# Substitutions in a minibinder for a carboxymuconolactone decarboxylase-like protein

The target is a carboxymuconolactone decarboxylase-like domain-containing protein from an Acidimicrobiaceae bacterium.

Target sequence: MVRTLFAEVWTRDVLSMRDRRLLLMGVIATYGTVDIWNLQARAALQNGELDPNELRETLVLLASYAGYPNVAGLVGETEGVIAAWESEQQATNV

Starting binder: SMTLEEKLKELKNELNLAKGVFLLNKIKLKKELAAGKDDEDSKKEIKRTKKAIKEYEKIVDELAKQVKEVKEEIKNQ

In silico complex, binder last:
């Protein structure tokens, strides 16, 4: 595969970065791991795609779609990701 | 029209997303193999998952290369 062809085929204009990340996070909640989820959750916050309440809402919705056992393991980790991100935001105030 | 800093941010986010897809397909393959199903539909799905892993490995490598190139451009301003 050539470098230019990859960039053109994987255009982002049809779906936003936020849309693509939300779709991926749904699949991760179904059969991924906590580490893969945390990778995406942190990026969603850092990139301003989701705020903490929106990120929490993804878990509420996904509990219905992916099942409670899969999502239950993500709740504590997600609150940890939010707390770390909020600490980083507060550190920039001084 | 994009600044180099904006391009770097976009490439880093694309790389993060591609790594997610790559890693997820590796987990999917592990689960498919552990299920031990030997029917033709299961064999086809394992083949598709292996192809996706190989494809996304190339995407991750290319994006990592582009991130490095843009970082060098910024450094050389």
């Amino acid at each position: 595969m050539v470098r230019t062809l990859f960039a053109e085929v994987w255009t982002r204009d049809v779906l936003s970065m936020r849309d693509r990340r939300l779709l991926l996070m749904g699949v991760i909640a179904t059969y991924g791991t906590v580490d893969i989820w945390n990778l995406q959750a942190r990026a969603a916050l850092q990139n301003g795609e989701l705020d903490p309440n929106e990120l929490r809402e993804t878990l509420v919705l996904l509990a219905s779609y992916a099942g409670y056992p899969n999502v239950a393991g993500l709740v504590g980790e997600t609150e940890g990701v939010i707390a770390a991100w909020e600490s980083e935001q507060q550190a920039t105030n001084v | 029209s994009m600044t180099l800093e904006e391009k770097l941010k976009e490439l880093k986010n694309e790389l993060n997303l591609a790594k997610g897809v790559f890693l997820l397909n590796k987990i999917k393959l592990k689960k498919e193999l552990a299920a031990g199903k030997d029917d033709e539909d299961s064999k086809k799905e394992i083949k598709r998952t292996k192809k996706a892993i190989k494809e996304y490995e190339k995407i991750v490598d290319e994006l990592a290369k582009q991130v490095k190139e843009v970082k060098e451009e910024i450094k050389n301003q």

All structures and binding effects described here are computed predictions, not measurements.

## Trial 1

What happens when the starting binder takes Gly20Ser in helix 1 and Gln66Arg in helix 2?

Prediction: Computed affinity rises, and this variant becomes the parent for further substitutions. Gly20 only grazed the target, whereas serine's small polar side chain hydrogen-bonds to target Gln40 and packs against target Leu24. Position 66 loses its contact with target Arg3, so serine is the likelier contributor.

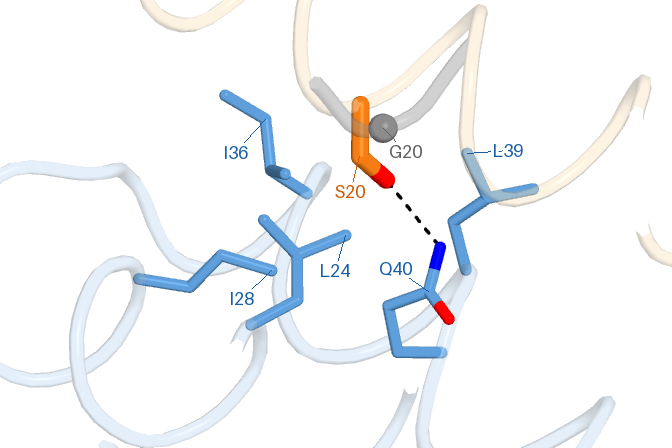
Gly20Ser near target Leu24, Ile36 and Gln40, with the old side chain gray, the new one orange and target residues blue. The close-ups each come from a single predicted structure, whose polar contacts are dashed; the text goes by what most predictions agree on, which may be fewer bonds.

## Trial 2

How does the parent respond to Glu14Phe and Leu17Phe in helix 1?

Prediction: Modelled affinity falls, so the parent stays. Phe14 touches target Trp10, Thr11 and Met17 but cannot form glutamate's salt bridge to target Arg20. Phe17 keeps leucine's partners and adds target Trp10 and Gln40. The wider aromatic contact may not repay the lost charge pairing.

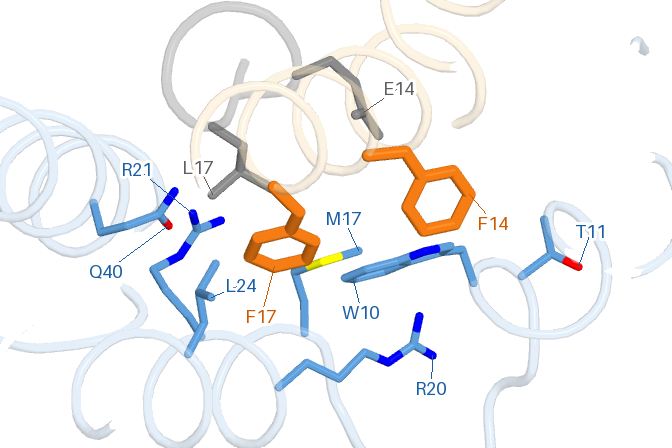
Glu14Phe and Leu17Phe with target Trp10, Met17, Arg20 and Arg21.

## Trial 3

What follows from Lys9Phe and Leu17Ala, both in helix 1?

Prediction: Expected affinity falls, and both are discarded. Phe9 lies against target Met17 and Asn47, where lysine hardly reached. Leu17 covered target Met17, Arg20, Arg21 and Leu24, but alanine touches only target Trp10. The binder shifts and its Glu14 salt bridge breaks, suggesting that leucine helps seat the helix.

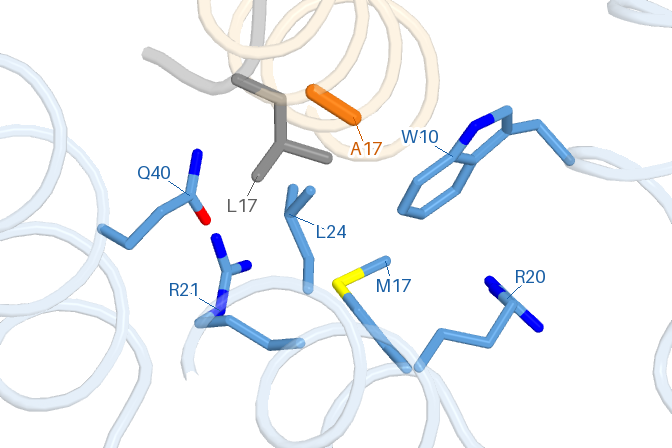
Leu17Ala with target Trp10, Met17, Arg20, Arg21 and Leu24.

## Trial 4

What do Glu10Arg and Ile27Tyr do in helix 1?

Prediction: Predicted affinity rises, and the parent adopts both. Ile27 rested on target Gly32, while the larger tyrosine reaches target Tyr31 and Thr33. Glu10 had no stable partner, and arginine brings a positive charge near target Arg20, normally unfavorable. The tyrosine packing is the easier explanation, though neither substitution is tested alone.

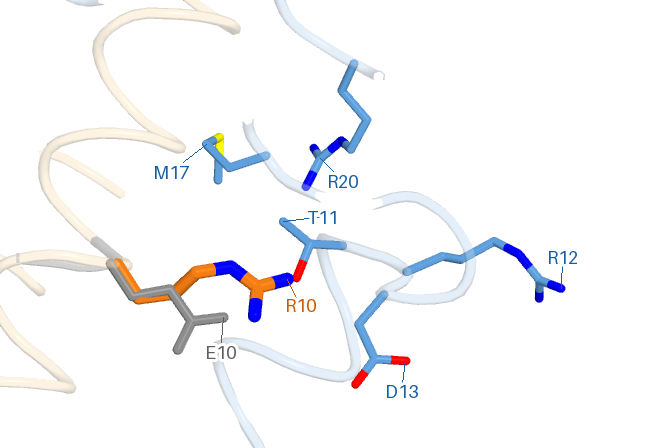
Glu10Arg near target Arg12, Asp13 and Arg20, with the old binder laid onto the new pose.

## Trial 5

How do Arg10Tyr and Leu24Tyr in helix 1 fare?

Prediction: Computed affinity falls sharply, and the parent is kept. Tyr10 replaces the like-charge approach to target Arg20 with a hydrogen bond to the backbone of target Trp10. Binder Leu24 fitted against target Ile28, Tyr31 and Ile36; tyrosine meets target Val27 and Tyr31 but misses both isoleucines. Losing that hydrophobic fit plausibly outweighs the new bond.

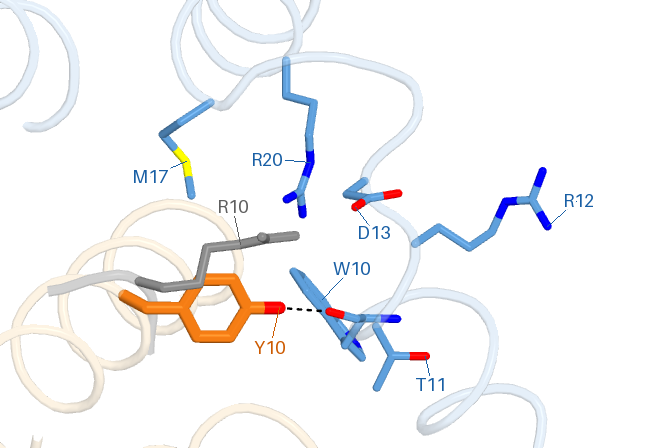
Arg10Tyr with target Trp10, Asp13 and Arg20.

## Trial 6

What is the effect of Asn13Gln in helix 1 with Arg66Leu in helix 2?

Prediction: The pair brings a large fall in predicted affinity and is dropped. Asn13 hydrogen-bonded to target Arg21 and Asn47. Glutamine, one carbon longer, touches target Met17 and Asn47 but makes neither bond, suggesting that the amide's reach matters. Position 66 also loses the contact with target Phe6 that it has in this parent.

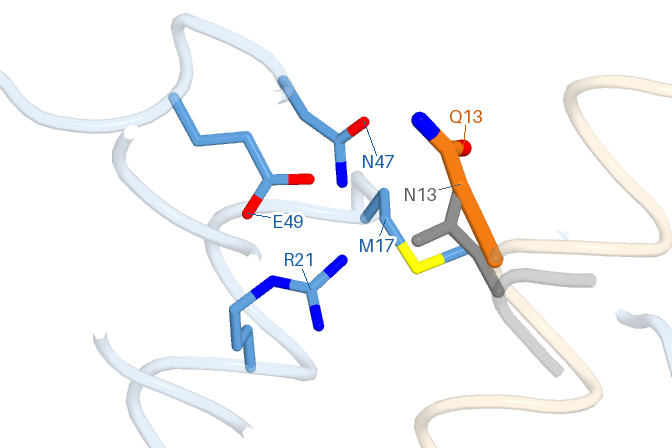
Asn13Gln with target Met17, Arg21 and Asn47.

## Trial 7

What comes of Lys31Arg in helix 1 and Tyr56Phe in helix 2?

Prediction: Modelled affinity is about the same, so the parent stands. Arg31 settles against target Tyr31, where lysine had no lasting contact, while binder Arg66 leaves target Phe6. Neither ring at position 56 steadily engages the target, so the hydroxyl has no evident interface role.

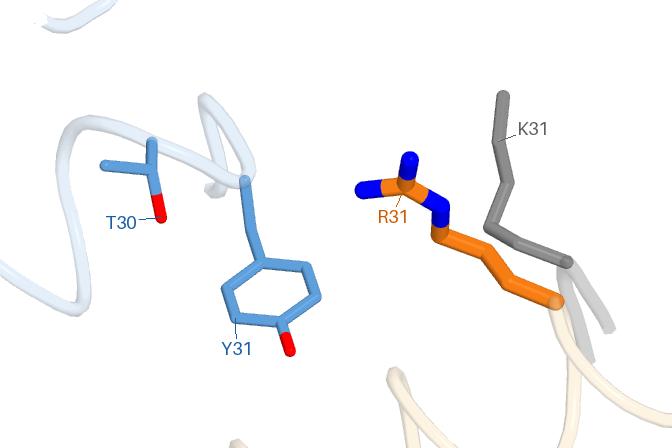
Lys31Arg beside target Thr30 and Tyr31.

## Trial 8

What if charges are reversed by Lys9Glu in helix 1 and Glu69Arg in helix 2?

Prediction: Expected affinity holds level, and neither is retained. Position 9 only brushes target Asn47 with either charge, and position 69 has no consistent partner before or after. Both probably lie too far out for charge to count.

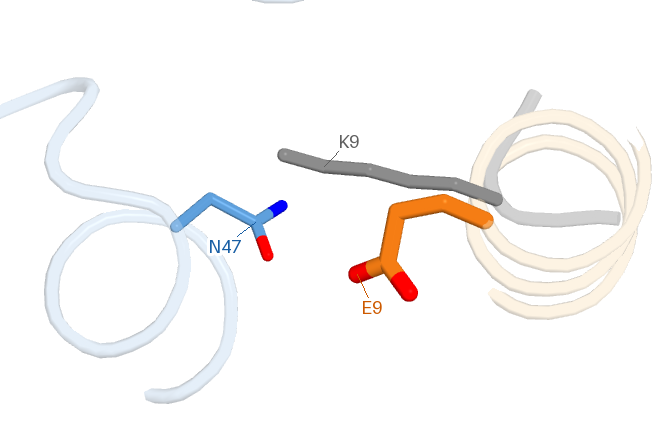
Lys9Glu near target Asn47.

## Trial 9

How does helix 1 respond to Glu14Val and Asn16Val?

Prediction: Predicted affinity falls steeply, leaving the parent in place. Val14 trades the salt bridge to target Arg20 for contact with target Trp10. Val16 keeps a backbone hydrogen bond to target Gln40 but loses asparagine's side-chain bonds to target Arg21 and Gln40. Those polar groups appear poorly served by hydrocarbon, though the two losses cannot be separated.

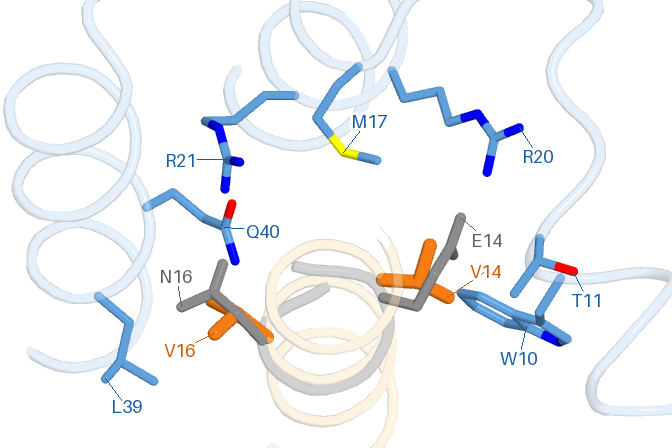
Glu14Val and Asn16Val with target Trp10, Arg20, Arg21 and Gln40.

## Trial 10

What results from Ser20Ala and Leu24Ala in helix 1?

Prediction: Computed affinity falls greatly, and the parent remains. No reliable binding pose emerges, so the new contacts are unknown. Alanine lacks both the hydroxyl that bonded to target Gln40 and the bulk that met target Ile28, Tyr31 and Ile36. Either loss could be responsible.

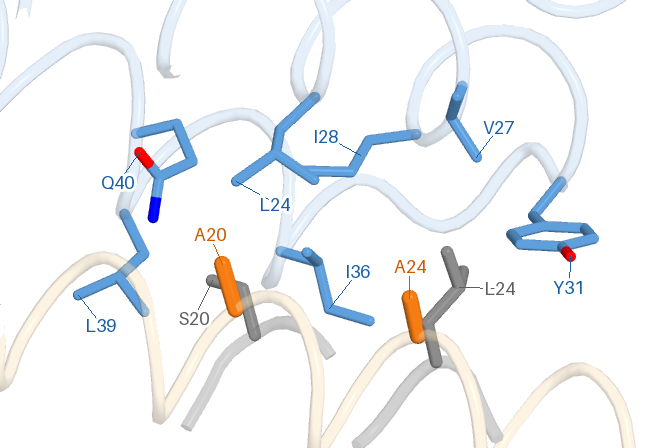
Ser20Ala and Leu24Ala with target Ile28, Tyr31, Ile36 and Gln40.

## Trial 11

What happens with Met2Leu in the N-terminal loop and Lys28Met in helix 1?

Prediction: Little changes in predicted affinity, and the parent carries on. Position 2 makes no steady target contact in either form. Met28 lies on target Tyr31 as lysine did, suggesting that this contact depends on a long carbon chain more than on charge.

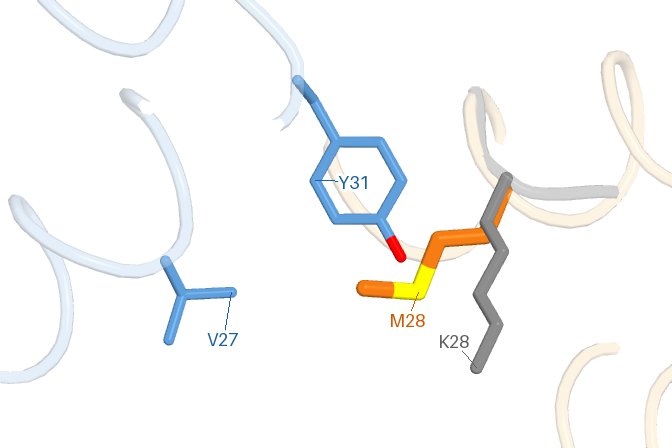
Lys28Met with target Val27 and Tyr31.

## Trial 12

How do Ala34Lys in helix 1 and Arg66Gln in helix 2 affect the complex?

Prediction: Modelled affinity is essentially unchanged, so neither is kept. Position 34 has no stable partner either way. Restoring glutamine at 66 removes the contact with target Phe6 at no evident cost. This points further toward Ser20 in trial 1 and toward Asn13Gln in trial 6.

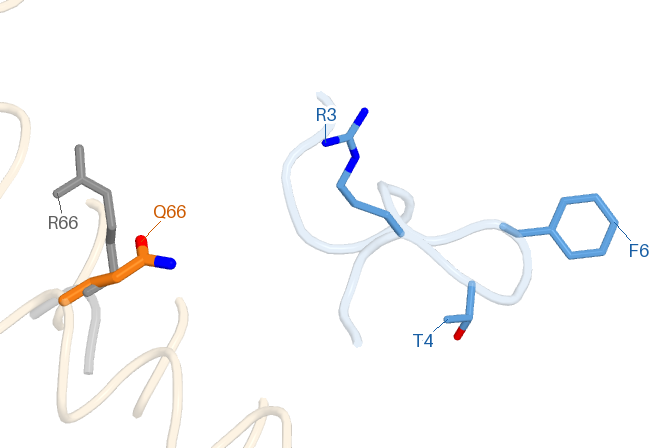
Arg66Gln near target Arg3, Thr4 and Phe6.

## Trial 13

What do Leu24Tyr and Lys28Phe in helix 1 produce?

Prediction: Expected affinity falls heavily, and the parent stays. Tyr24 again exchanges target Ile28 and Ile36 for target Val27, Phe28 loses lysine's hold on target Tyr31, and the binder shifts. Both Tyr24 variants lose the same contacts, which suggests that a branched aliphatic side chain suits this patch better than a bulky polar ring.

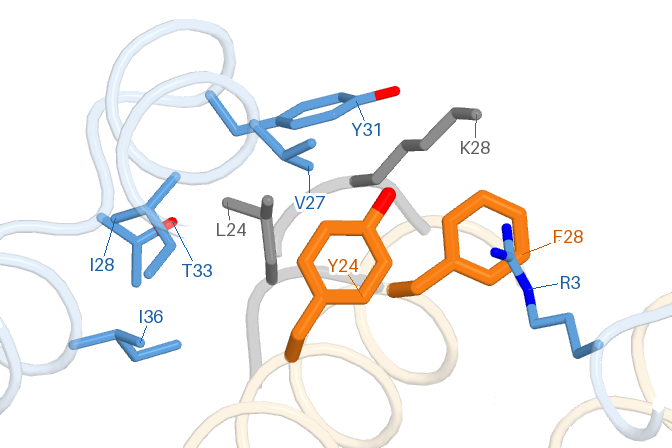
Leu24Tyr and Lys28Phe with target Val27, Ile28, Tyr31 and Ile36.

## Trial 14

What is the outcome of Tyr27Val and Lys31Arg in helix 1?

Prediction: Predicted affinity rises, making this the new parent. Val27 keeps contact with target Thr33 but releases target Tyr31. Arg31 hydrogen-bonds to that tyrosine's backbone, whereas lysine had no steady partner. In trial 7, with Tyr27 present, arginine only packed there and brought no net gain. The smaller valine may let it approach differently.

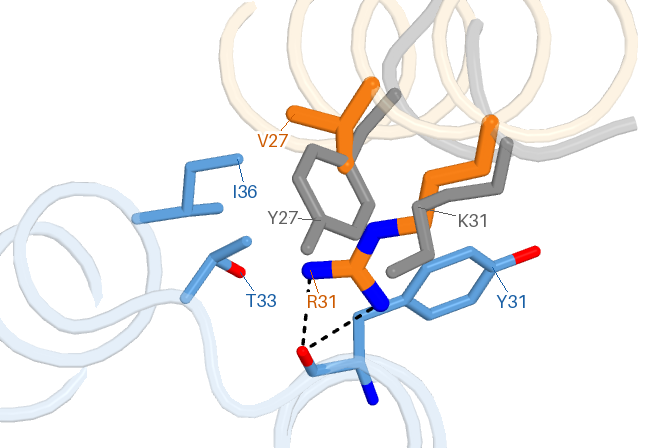
Tyr27Val and Lys31Arg with target Tyr31, Thr33 and Ile36.

## Trial 15

What follows when helix 1 receives Ser20Glu and Leu23Arg?

Prediction: Computed affinity falls sharply, and both are rejected. The binder's placement becomes uncertain, so no new contacts can be assigned. Ser20 bonded to target Gln40, and Leu23 lay against target Ile36. Larger, charged side chains may be hard to accommodate on this partly hydrophobic surface.

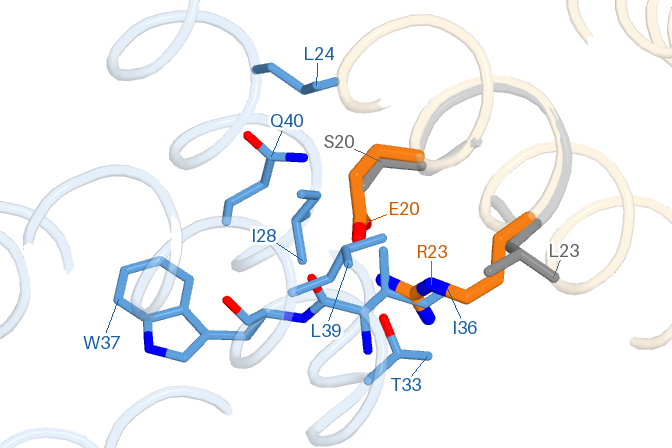
Ser20Glu and Leu23Arg near target Ile36, Leu39 and Gln40, with the variant laid onto the parent's pose.

## Trial 16

How does the parent fare with Asn16Ala and Ser20Leu in helix 1?

Prediction: There is a large fall in modelled affinity, with no trustworthy pose, and the parent is retained. Asn16 bonded to target Arg21, Gln40 and the backbone of target Leu39, while Ser20 also bonded to target Gln40. Neither replacement side chain can hydrogen-bond, so the pair probably dismantles this network.

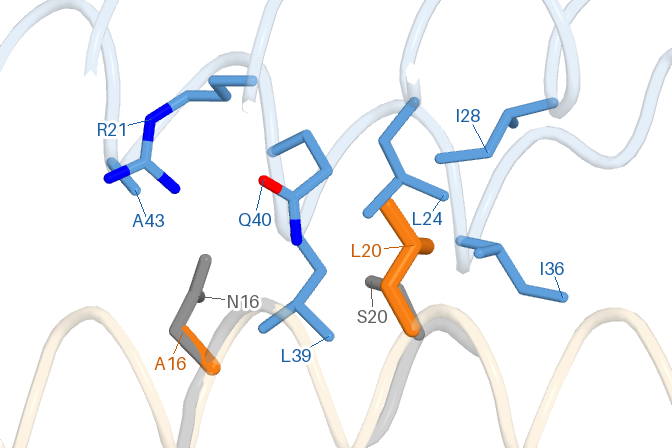
Asn16Ala and Ser20Leu near target Arg21, Leu39 and Gln40, with the variant laid onto the parent's pose.

## Trial 17

What happens with Glu14Asp and Val21Arg in helix 1?

Prediction: Expected affinity falls, so the parent stands. Asp14 preserves the salt bridge to target Arg20, and binder Arg21 touches target Leu24 as valine did. Binder Asn16 loses its bond to the backbone of target Leu39, but the contacts otherwise leave the fall unexplained.

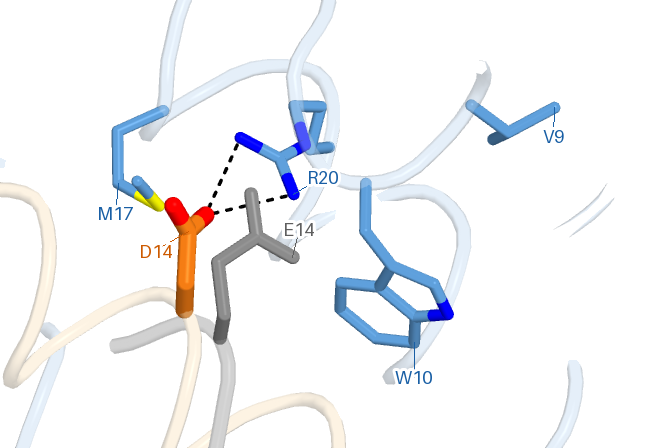
Glu14Asp with target Trp10, Met17 and Arg20.

## The resulting design

The best design comes from trial 14, and its predicted affinity is far above the starting binder's, with a confidently modelled interface. It carries Glu10Arg, Gly20Ser, Ile27Val, Lys31Arg and Gln66Arg. In this model, Arg10 hydrogen-bonds to the backbone of target Val9 and Arg12, though it remains near the like-charged target Arg20.

Final binder: SMTLEEKLKRLKNELNLAKSVFLLNKVKLKRELAAGKDDEDSKKEIKRTKKAIKEYEKIVDELAKRVKEVKEEIKNQ

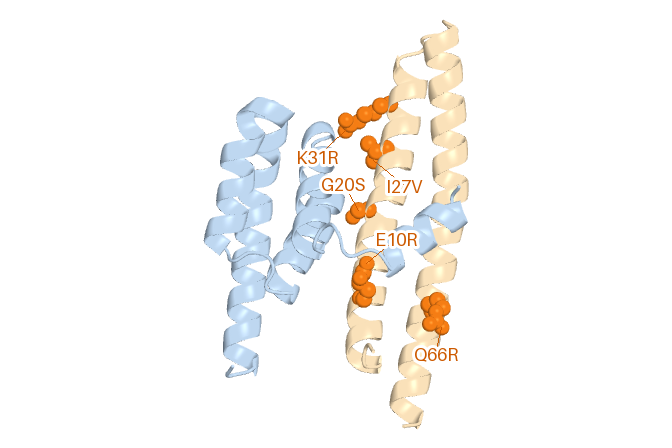
The final complex, with the target pale blue, the binder pale orange and side chains that differ from the start as orange spheres.

## What does this target want from a binder?

Helix 1 carries most of the interface. Since substitutions came in pairs, individual preferences are inferences.

The predictions favor short polar side chains at binder positions 13, 16 and 20: Asn13 for target Arg21 and Asn47, Asn16 for target Arg21 and Gln40, and Ser20 for target Gln40. Glu14 supplies a negative charge for target Arg20.

They also favor aliphatic packing, with Leu17 against target Met17 and Leu24, Val21 on target Leu24, Leu23 on target Ile36, and binder Leu24 against target Ile28, Tyr31 and Ile36. Around target Tyr31 and Thr33, they prefer Val27 together with Arg31, and accept lysine or methionine at 28. Binder positions 2, 34, 56 and 69 appear tolerant of the substitutions tried.

The predictions argue against lengthening Asn13, replacing Ser20, making positions 14 or 16 hydrophobic, exchanging Leu17 or Leu24 for alanine or an aromatic ring, and putting arginine at 21 or 23.